Scientist: This site on a TrkA-N domain-containing protein from Clostridium mixes greasy methionines and leucines with charged lysines. How does a small binder cover the first kind while satisfying the second?

The target is: MYNAIIGTGIFTKLLIENFIESNKNIILISNKDDLEKFKNDTSIIKKSLDIKNSKLIRYEILSKNYSKTIIYTDNDMLTLMLAESLKDIDNIYAIFNSKSINKLVTSNCNCLFIDEIFKKYFNEEIL

The starting minibinder, 91 residues long, is: MISLKEVIELFAERLEEIMNDDDSGFDDFEMEALVISYNILKKILEEDDYTPENYELLFIMLDFYPEKNDEDFKEIRELAEESREEEEEEQ

Predicted starting complex, target first:
């Protein structure tokens, strides 16, 4: 059973490592140029899709029955647009870089905000 | 000197112009994003909800849209950067 990551960003390699260390199968779905940065990650399946084509992405997710689907891109507007397109599908998780995008989030999504998580960890462990 | 309110007003006005222009050069996905961006900017203006965190939101929106499609977005981004820098200097 596979988990999907849609898009790429600065933490994508960390996400992949966590899945692999947990013995979870993963497919990385993104634009061809994005996937080029991961050409040496031979332990994962890579699939080239135009992630600005939300209907195409929605079809992929509905047809493949992934266990968990993680949306994470380098621009929070793109992440938001994809999450909104998939909002009626179970097991969709949206990871945003900035809590500022939360003003635009209108759906009940499983949302994570990296800057908020880091800030909370810094306050708990160092301050 | 341009205020955060003035930057938001300029951006919302430009988004509205694009949404009403059949030949804007933005695809359907980008237009959907424009509508979402417009709606939140209008809400900020209507509620007078001006906070420094709005600058980060403006940059997220502006970075999503290609500059080649609208030179005004480039100007608005520059004004937002100037507005934020001036506000930081006053502190």
């Amino acid at each position: 059973m596979y988990n999907a990551i849609i898009g790429t960003g600065i933490f994508t390699k960390l996400l992949i490592e966590n899945f692999i260390e947990s013995n979870k199968n993963i497919i990385l779905i993104s634009n061809k140029d994005d996937l080029e940065k991961f050409k040496n990650d031979t332990s994962i399946i890579k699939k080239s899709l135009d992630i600005k084509n939300s209907k195409l992405i929605r079809y992929e997710i509905l047809s493949k029955n992934y266990s968990k689907t993680i949306i994470y891109t380098d621009n929070d507007m793109l992440t938001l647009m994809l999450a909104e397109s998939l909002k009626d599908i179970d097991n969709i998780y949206a990871i945003f870089n900035s809590k500022s995008i939360n003003k635009l989030v209108t759906s009940n999504c499983n949302c994570l905000f990296i800057d908020e998580i880091f800030k909370k960890y810094f306050n708990e462990e160092i301050l | 000197m341009i205020s955060l309110k003035e930057v938001i007003e300029l951006f919302a006005e430009r988004l509205e112009e694009i949404m009403n222009d059949d030949d804007s050069g933005f695809d359907d996905f980008e237009m959907e994003a424009l509508v979402i961006s417009y709606n939140i900017l209008k809400k900020i203006l209507e509620e007078d909800d001006y906070t420094p965190e709005n600058y980060e939101l403006l940059f997220i929106m502006l970075d999503f849209y290609p500059e080649k499609n609208d030179e005004d977005f480039k100007e608005i981004r520059e004004l937002a950067e100037e507005s934020r820098e001036e506000e930081e200097e006053e502190q």

Colleague: The structures and binding outcomes are all computational estimates, and none has been measured. The binder's second helix lays F29, E32 and A33 against target M81, with I36 and I40 reaching target L104. Its third helix brings L57, I60 and F64 to the target's stretches N75 to L78 and S100 to L104. Binder E30 and D49 form salt bridges with target K52 and K103, respectively.

Scientist: With that design as the current lead, would binding suffer under D49→E + Y65→N?

Colleague: Yes, predicted binding suffers badly. Binder loop residue D49 pairs with target K103, and Y65, also in a loop, grazes target M77. Glutamate keeps the charge with a longer reach, while asparagine gives up the ring. The variant has no reliable placement, so neither substitution can be singled out.

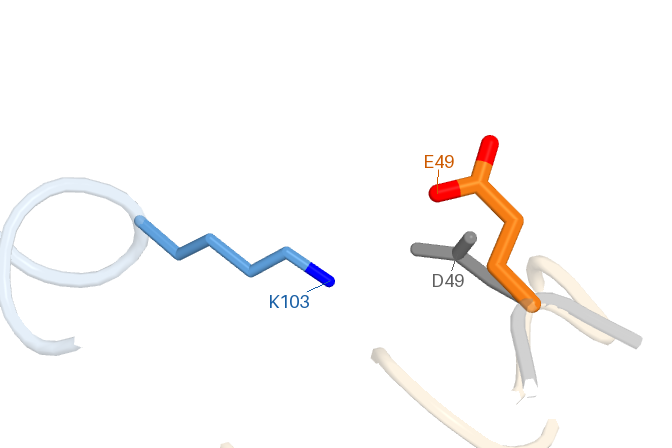
Close-up of D49→E near target K103, with the old side chain gray, the new one orange and target residues blue. Dashes in these pictures mark polar contacts in a single prediction; the discussion ignores those that don't recur across predictions.

Scientist: How should F29→Y + A33→F rank against the current lead?

Colleague: Below it in predicted binding. Binder position 29 leaves target K52, L78 and M81 for S85, while the new ring at 33 spreads from M81 onto M77, L80 and E84. Binder N54 and E56 gain hydrogen bonds, but I40's contacts and the D49 salt bridge disappear, suggesting a shifted helix.

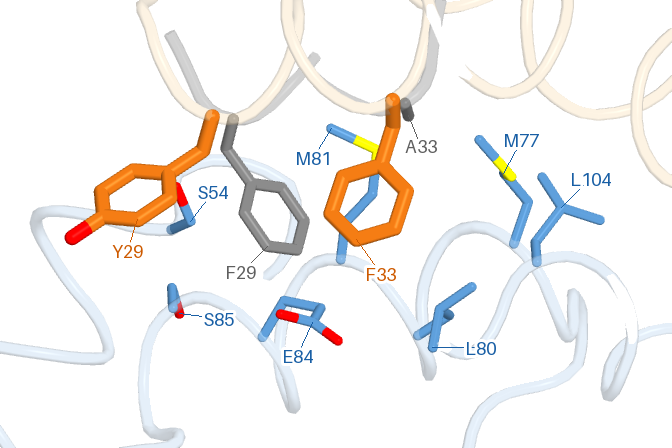
F29→Y + A33→F near target M77, M81 and S85, with the old binder laid onto the new pose.

Scientist: Does the F29→V variant bind the target more tightly?

Colleague: No, binding is predicted to be weaker. Valine keeps target M81 and touches S54 but loses K52 and L78. A short, branched side chain probably cannot span this patch.

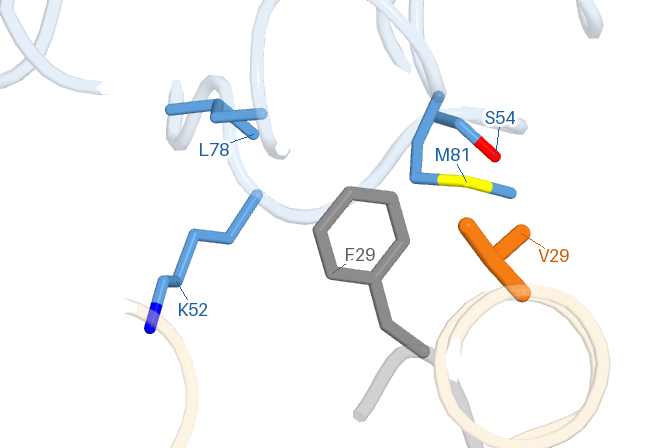
F29→V among target K52, S54, L78 and M81.

Scientist: Is L57→F + I60→M a tighter binder than the current lead?

Colleague: No, it is expected to bind far less tightly. In the binder's third helix, L57 nestles among target S100, I101, K103 and L104, and I60 rests against D76. Both replacements stay hydrophobic but change shape. Poor fit is plausible, though no dependable pose emerges to show where.

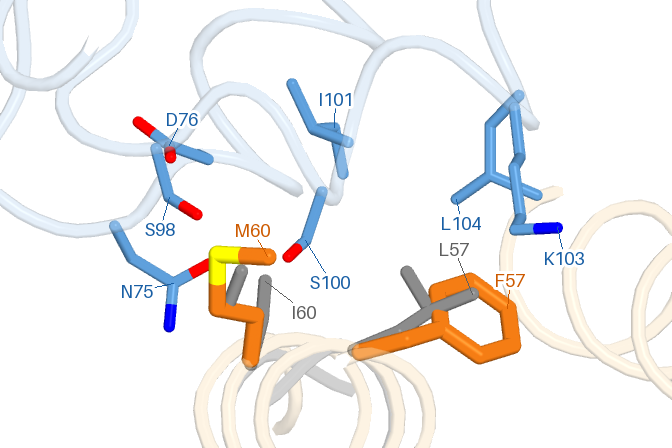
L57→F + I60→M near target D76, I101 and L104, with the variant laid onto the earlier design's pose.

Scientist: Does A33→Y disrupt association with the target?

Colleague: Yes, severely, in the prediction. The binder's alanine meets target M81 with just a methyl group, and with tyrosine no convincing complex forms. I infer that the second helix lies too close here to accept a ring comfortably.

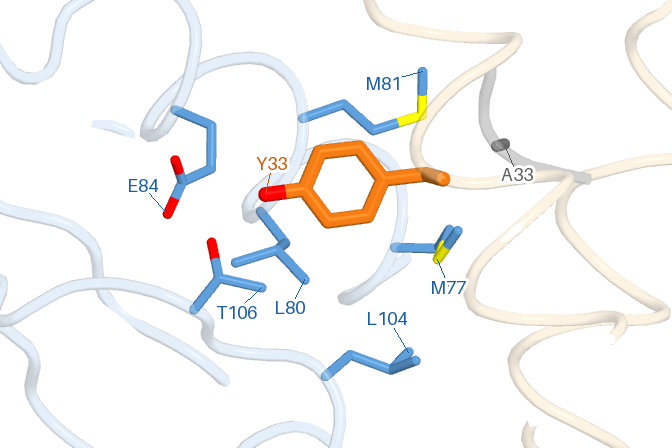
A33→Y beside target M77, L80, M81 and E84.

Scientist: Could E32→Y + A33→W weaken the interaction?

Colleague: Yes, it likely does. Binder position 32 loses target M81, while the tryptophan reaches M77, L80, M81 and E84. Meanwhile binder F29 loses target K52 and L78, and I36 loses L104. The large ring seems to gain its contacts at its neighbours' expense, though the tyrosine may contribute.

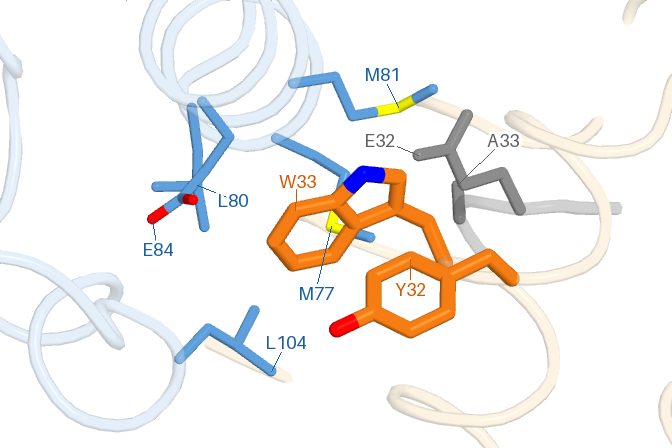
E32→Y + A33→W near target M77, L80, M81 and E84.

Scientist: If I36→F were made, would binding suffer?

Colleague: Yes, by the prediction it would. The binder's isoleucine touches target L104, whereas phenylalanine turns to L80, M81 and E84. Binder I40 also loses target K103, and L57 loses S100, so the ring may loosen that side of the site.

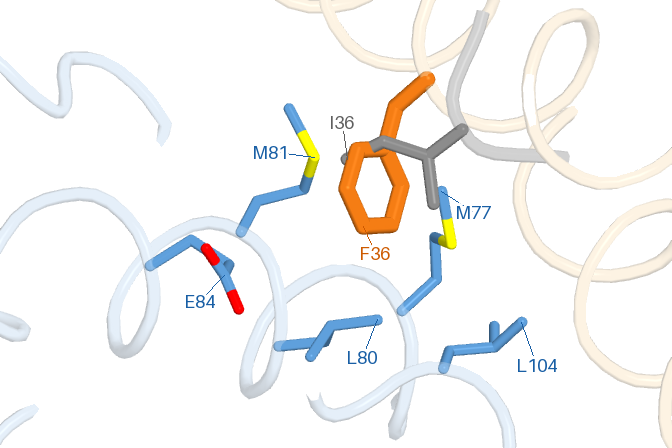
I36→F among target L80, M81, E84 and L104.

Scientist: Where does D49→E + I60→V rank?

Colleague: Below the current lead in computed binding. Binder E49 fails to hold target K103 despite its charge. V60 keeps target D76 and adds M77 and a backbone hydrogen bond with N75, but binder I40, E56 and M61 all lose contacts. The missing salt bridge may matter, though this step doesn't isolate it.

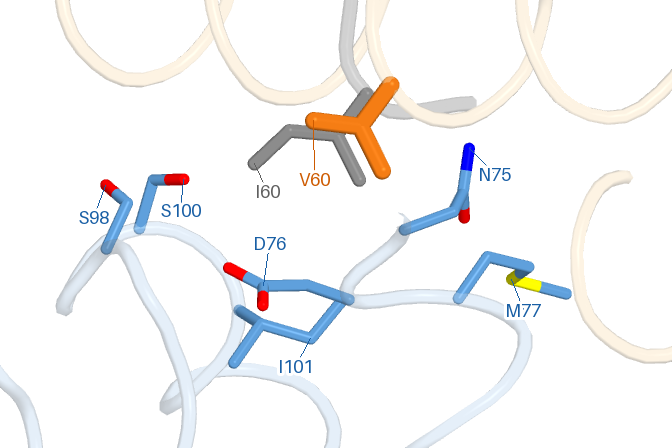
I60→V beside target N75, D76 and M77.

Scientist: Does E53→F give tighter binding to the target?

Colleague: No, predicted binding is much weaker. E53, in the binder's third helix, only brushes target S100, and the variant finds no trustworthy pose. Replacing a charge with a greasy ring at an exposed edge may be costly, but so faint a contact doesn't explain the loss.

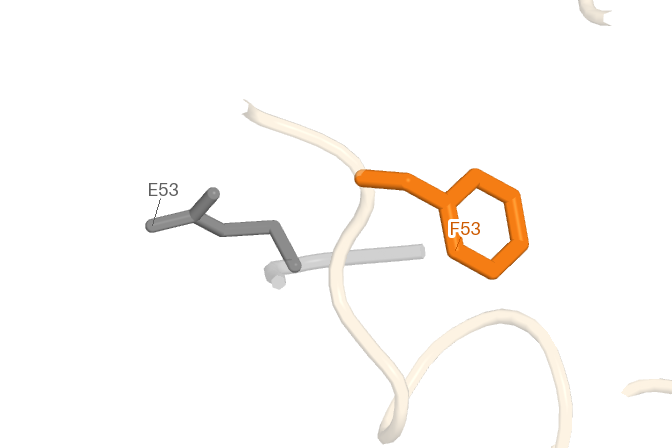
E53→F, with the variant laid onto the earlier design's pose and no target residue close enough to draw.

Scientist: Does the E32→V + D49→E variant bind more tightly than the current lead?

Colleague: No, far less tightly, as modelled. Binder E32 lies against target M81, and valine is shorter and less comfortable in a helix. The other substitution again lengthens the partner of target K103. With the placement uncertain, their effects can't be separated.

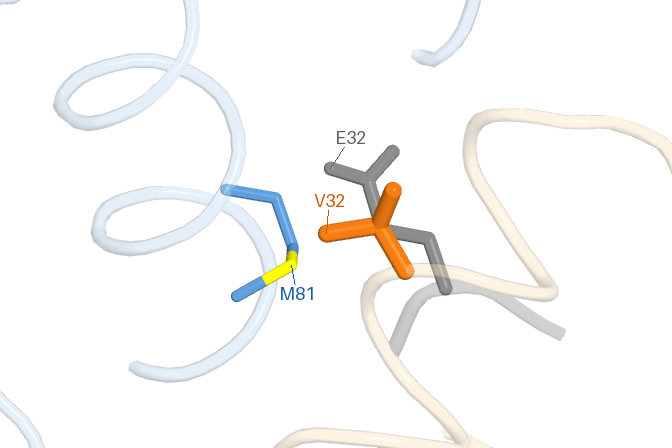
E32→V beside target M81.

Scientist: Does A33→I disrupt the association?

Colleague: Yes, it is predicted to. Isoleucine keeps target M81 and adds L80, but binder I60 comes away from target D76. Even without a ring, extra bulk here may change how the helices sit.

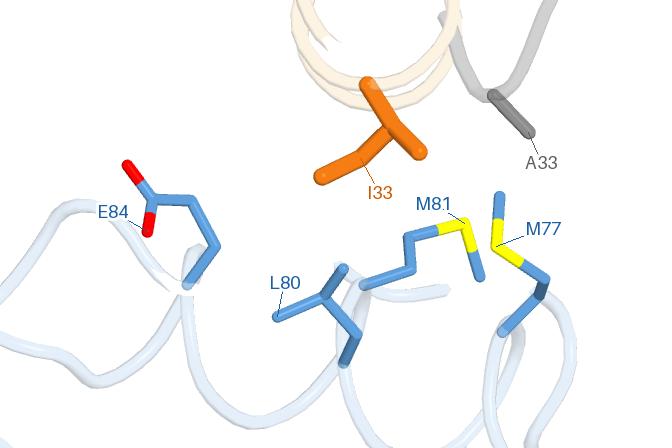
A33→I near target M77, L80, M81 and E84.

Scientist: Could D49→N + L57→V weaken the interaction?

Colleague: Yes, weakening is expected. Neutral N49 in the binder loses target K103, and the shorter V57 keeps S100 and L104 but drops I101 and K103. Binder I36 and M61 also lose target L104. Lost charge and thinner packing could each contribute.

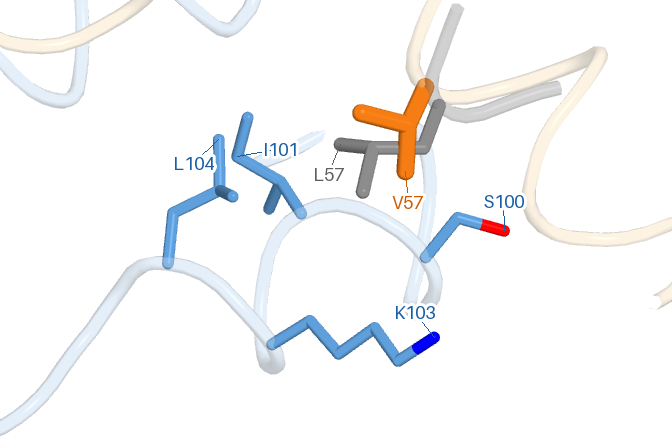
L57→V among target S100, I101, K103 and L104.

Scientist: Would binding suffer with A33→L?

Colleague: Yes, predicted binding drops. Leucine trades target M81 for M77 and L80. Despite new contacts elsewhere, binder F29 loses target K52 and L78, and the D49 salt bridge breaks. Leucine suits helices well, so size looks the likelier problem, consistent with the other replacements at 33.

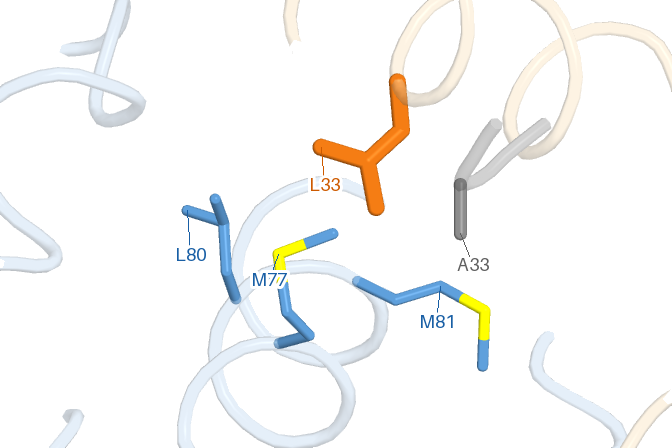
A33→L beside target M77, L80 and M81.

Scientist: How does E56→Q + I60→L compare with the current lead?

Colleague: It ranks far below in predicted binding. In the binder's third helix, E56 touches target S100 and I60 touches D76. One substitution removes a charge and the other moves a branch point. No credible pose results, and the old contacts don't explain why such mild changes cost so much.

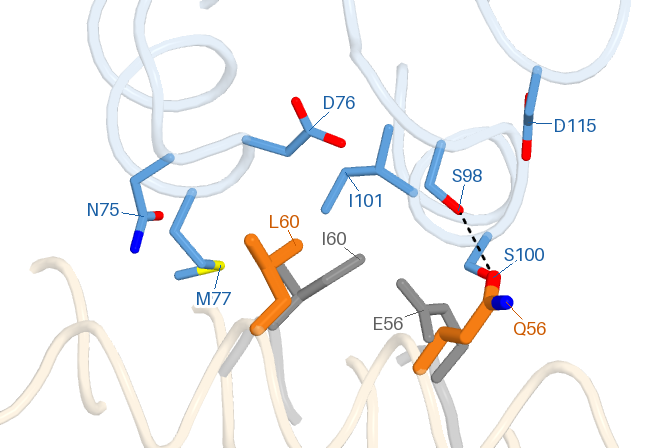
E56→Q + I60→L near target N75, D76, M77 and S100.

Scientist: Does F29→Y alone bind the target more tightly?

Colleague: No, it is computed to bind much more weakly, with no settled placement. The binder's phenylalanine lies against target L78, M81 and K52, and an added hydroxyl may be hard to accommodate there. This substitution fares less badly alongside A33→F, so the effects don't simply add.

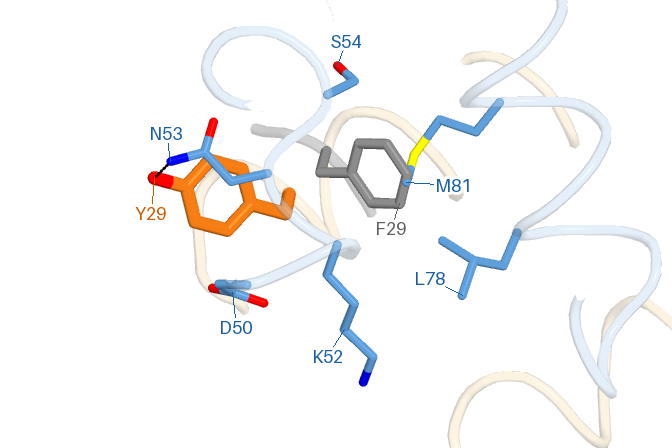
F29→Y near target K52, S54, L78 and M81.

Scientist: Does D27→N + E67→D bind more tightly than the current lead?

Colleague: Yes, more tightly in the prediction, and it becomes the current lead. Both binder loop positions go from having no stable contact to skimming target K52. Binder F29 gains target L82, E30 settles against K52, and N54 hydrogen-bonds to K103, while I40 loses K103 and M61 loses L104. Removing one acid and shortening another may help the binder seat around K52, but neither substitution can take the credit alone.

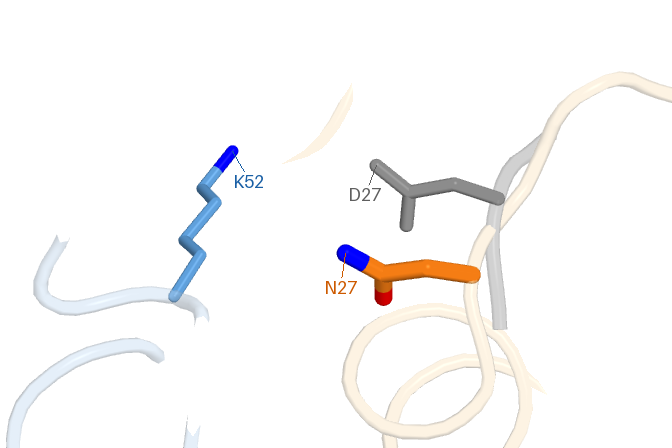
D27→N beside target K52.

Scientist: On that background, does F29→M disrupt association?

Colleague: No, association is predicted to improve, and this substitution is carried forward too. Methionine lets go of target S54 but keeps K52, L78, M81 and L82, and binder F64 gains a backbone hydrogen bond with K52. A flexible, nonpolar chain plausibly offers the reach valine lacks without tyrosine's rigid, polar-tipped ring.

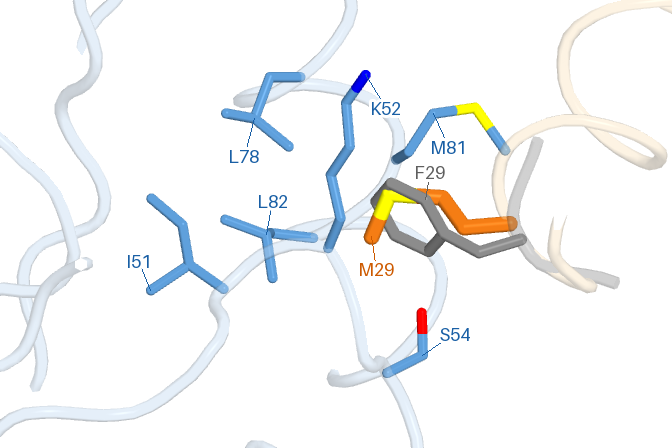
F29→M among target K52, S54, L78, M81 and L82.

Scientist: Which design is best overall?

Colleague: The one carrying D27→N + F29→M + E67→D. Its predicted binding is far better than the starting design's, and its interface is modelled with confidence.

Its sequence is: MISLKEVIELFAERLEEIMNDDDSGFNDMEMEALVISYNILKKILEEDDYTPENYELLFIMLDFYPDKNDEDFKEIRELAEESREEEEEEQ

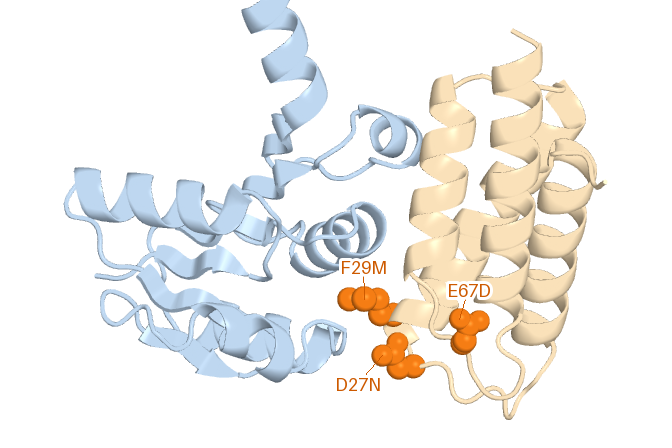
The whole final complex, with the target pale blue, the binder pale orange and side chains that differ from the start as orange spheres.

Scientist: So what does this target want from a binder?

Colleague: The predictions favor a close hydrophobic fit with polar partners at its edges. On the binder's second helix, that means flexible methionine at 29 against target L78, M81 and L82, small alanine at 33 against M81, and isoleucines at 36 and 40 against L104. On the third helix, L57 covers target S100 and I101, I60 covers D76 and M77, and F64 spans K52, N75, M77 and L78.

At the edges, binder E30 forms a salt bridge with target K52 while N27 hydrogen-bonds to its backbone. Binder D49 and N54 hold target K103, and E53 and E56 meet S100.

The predictions disfavor anything larger than alanine tried at binder position 33, tyrosine or valine at 29, and phenylalanine at 36 or 53. Every variant altering D49, L57 or I60 also loses ground, though always with a second substitution, so keeping those residues is the cautious choice. Above all, avoid bulk that gains local contacts while displacing existing ones.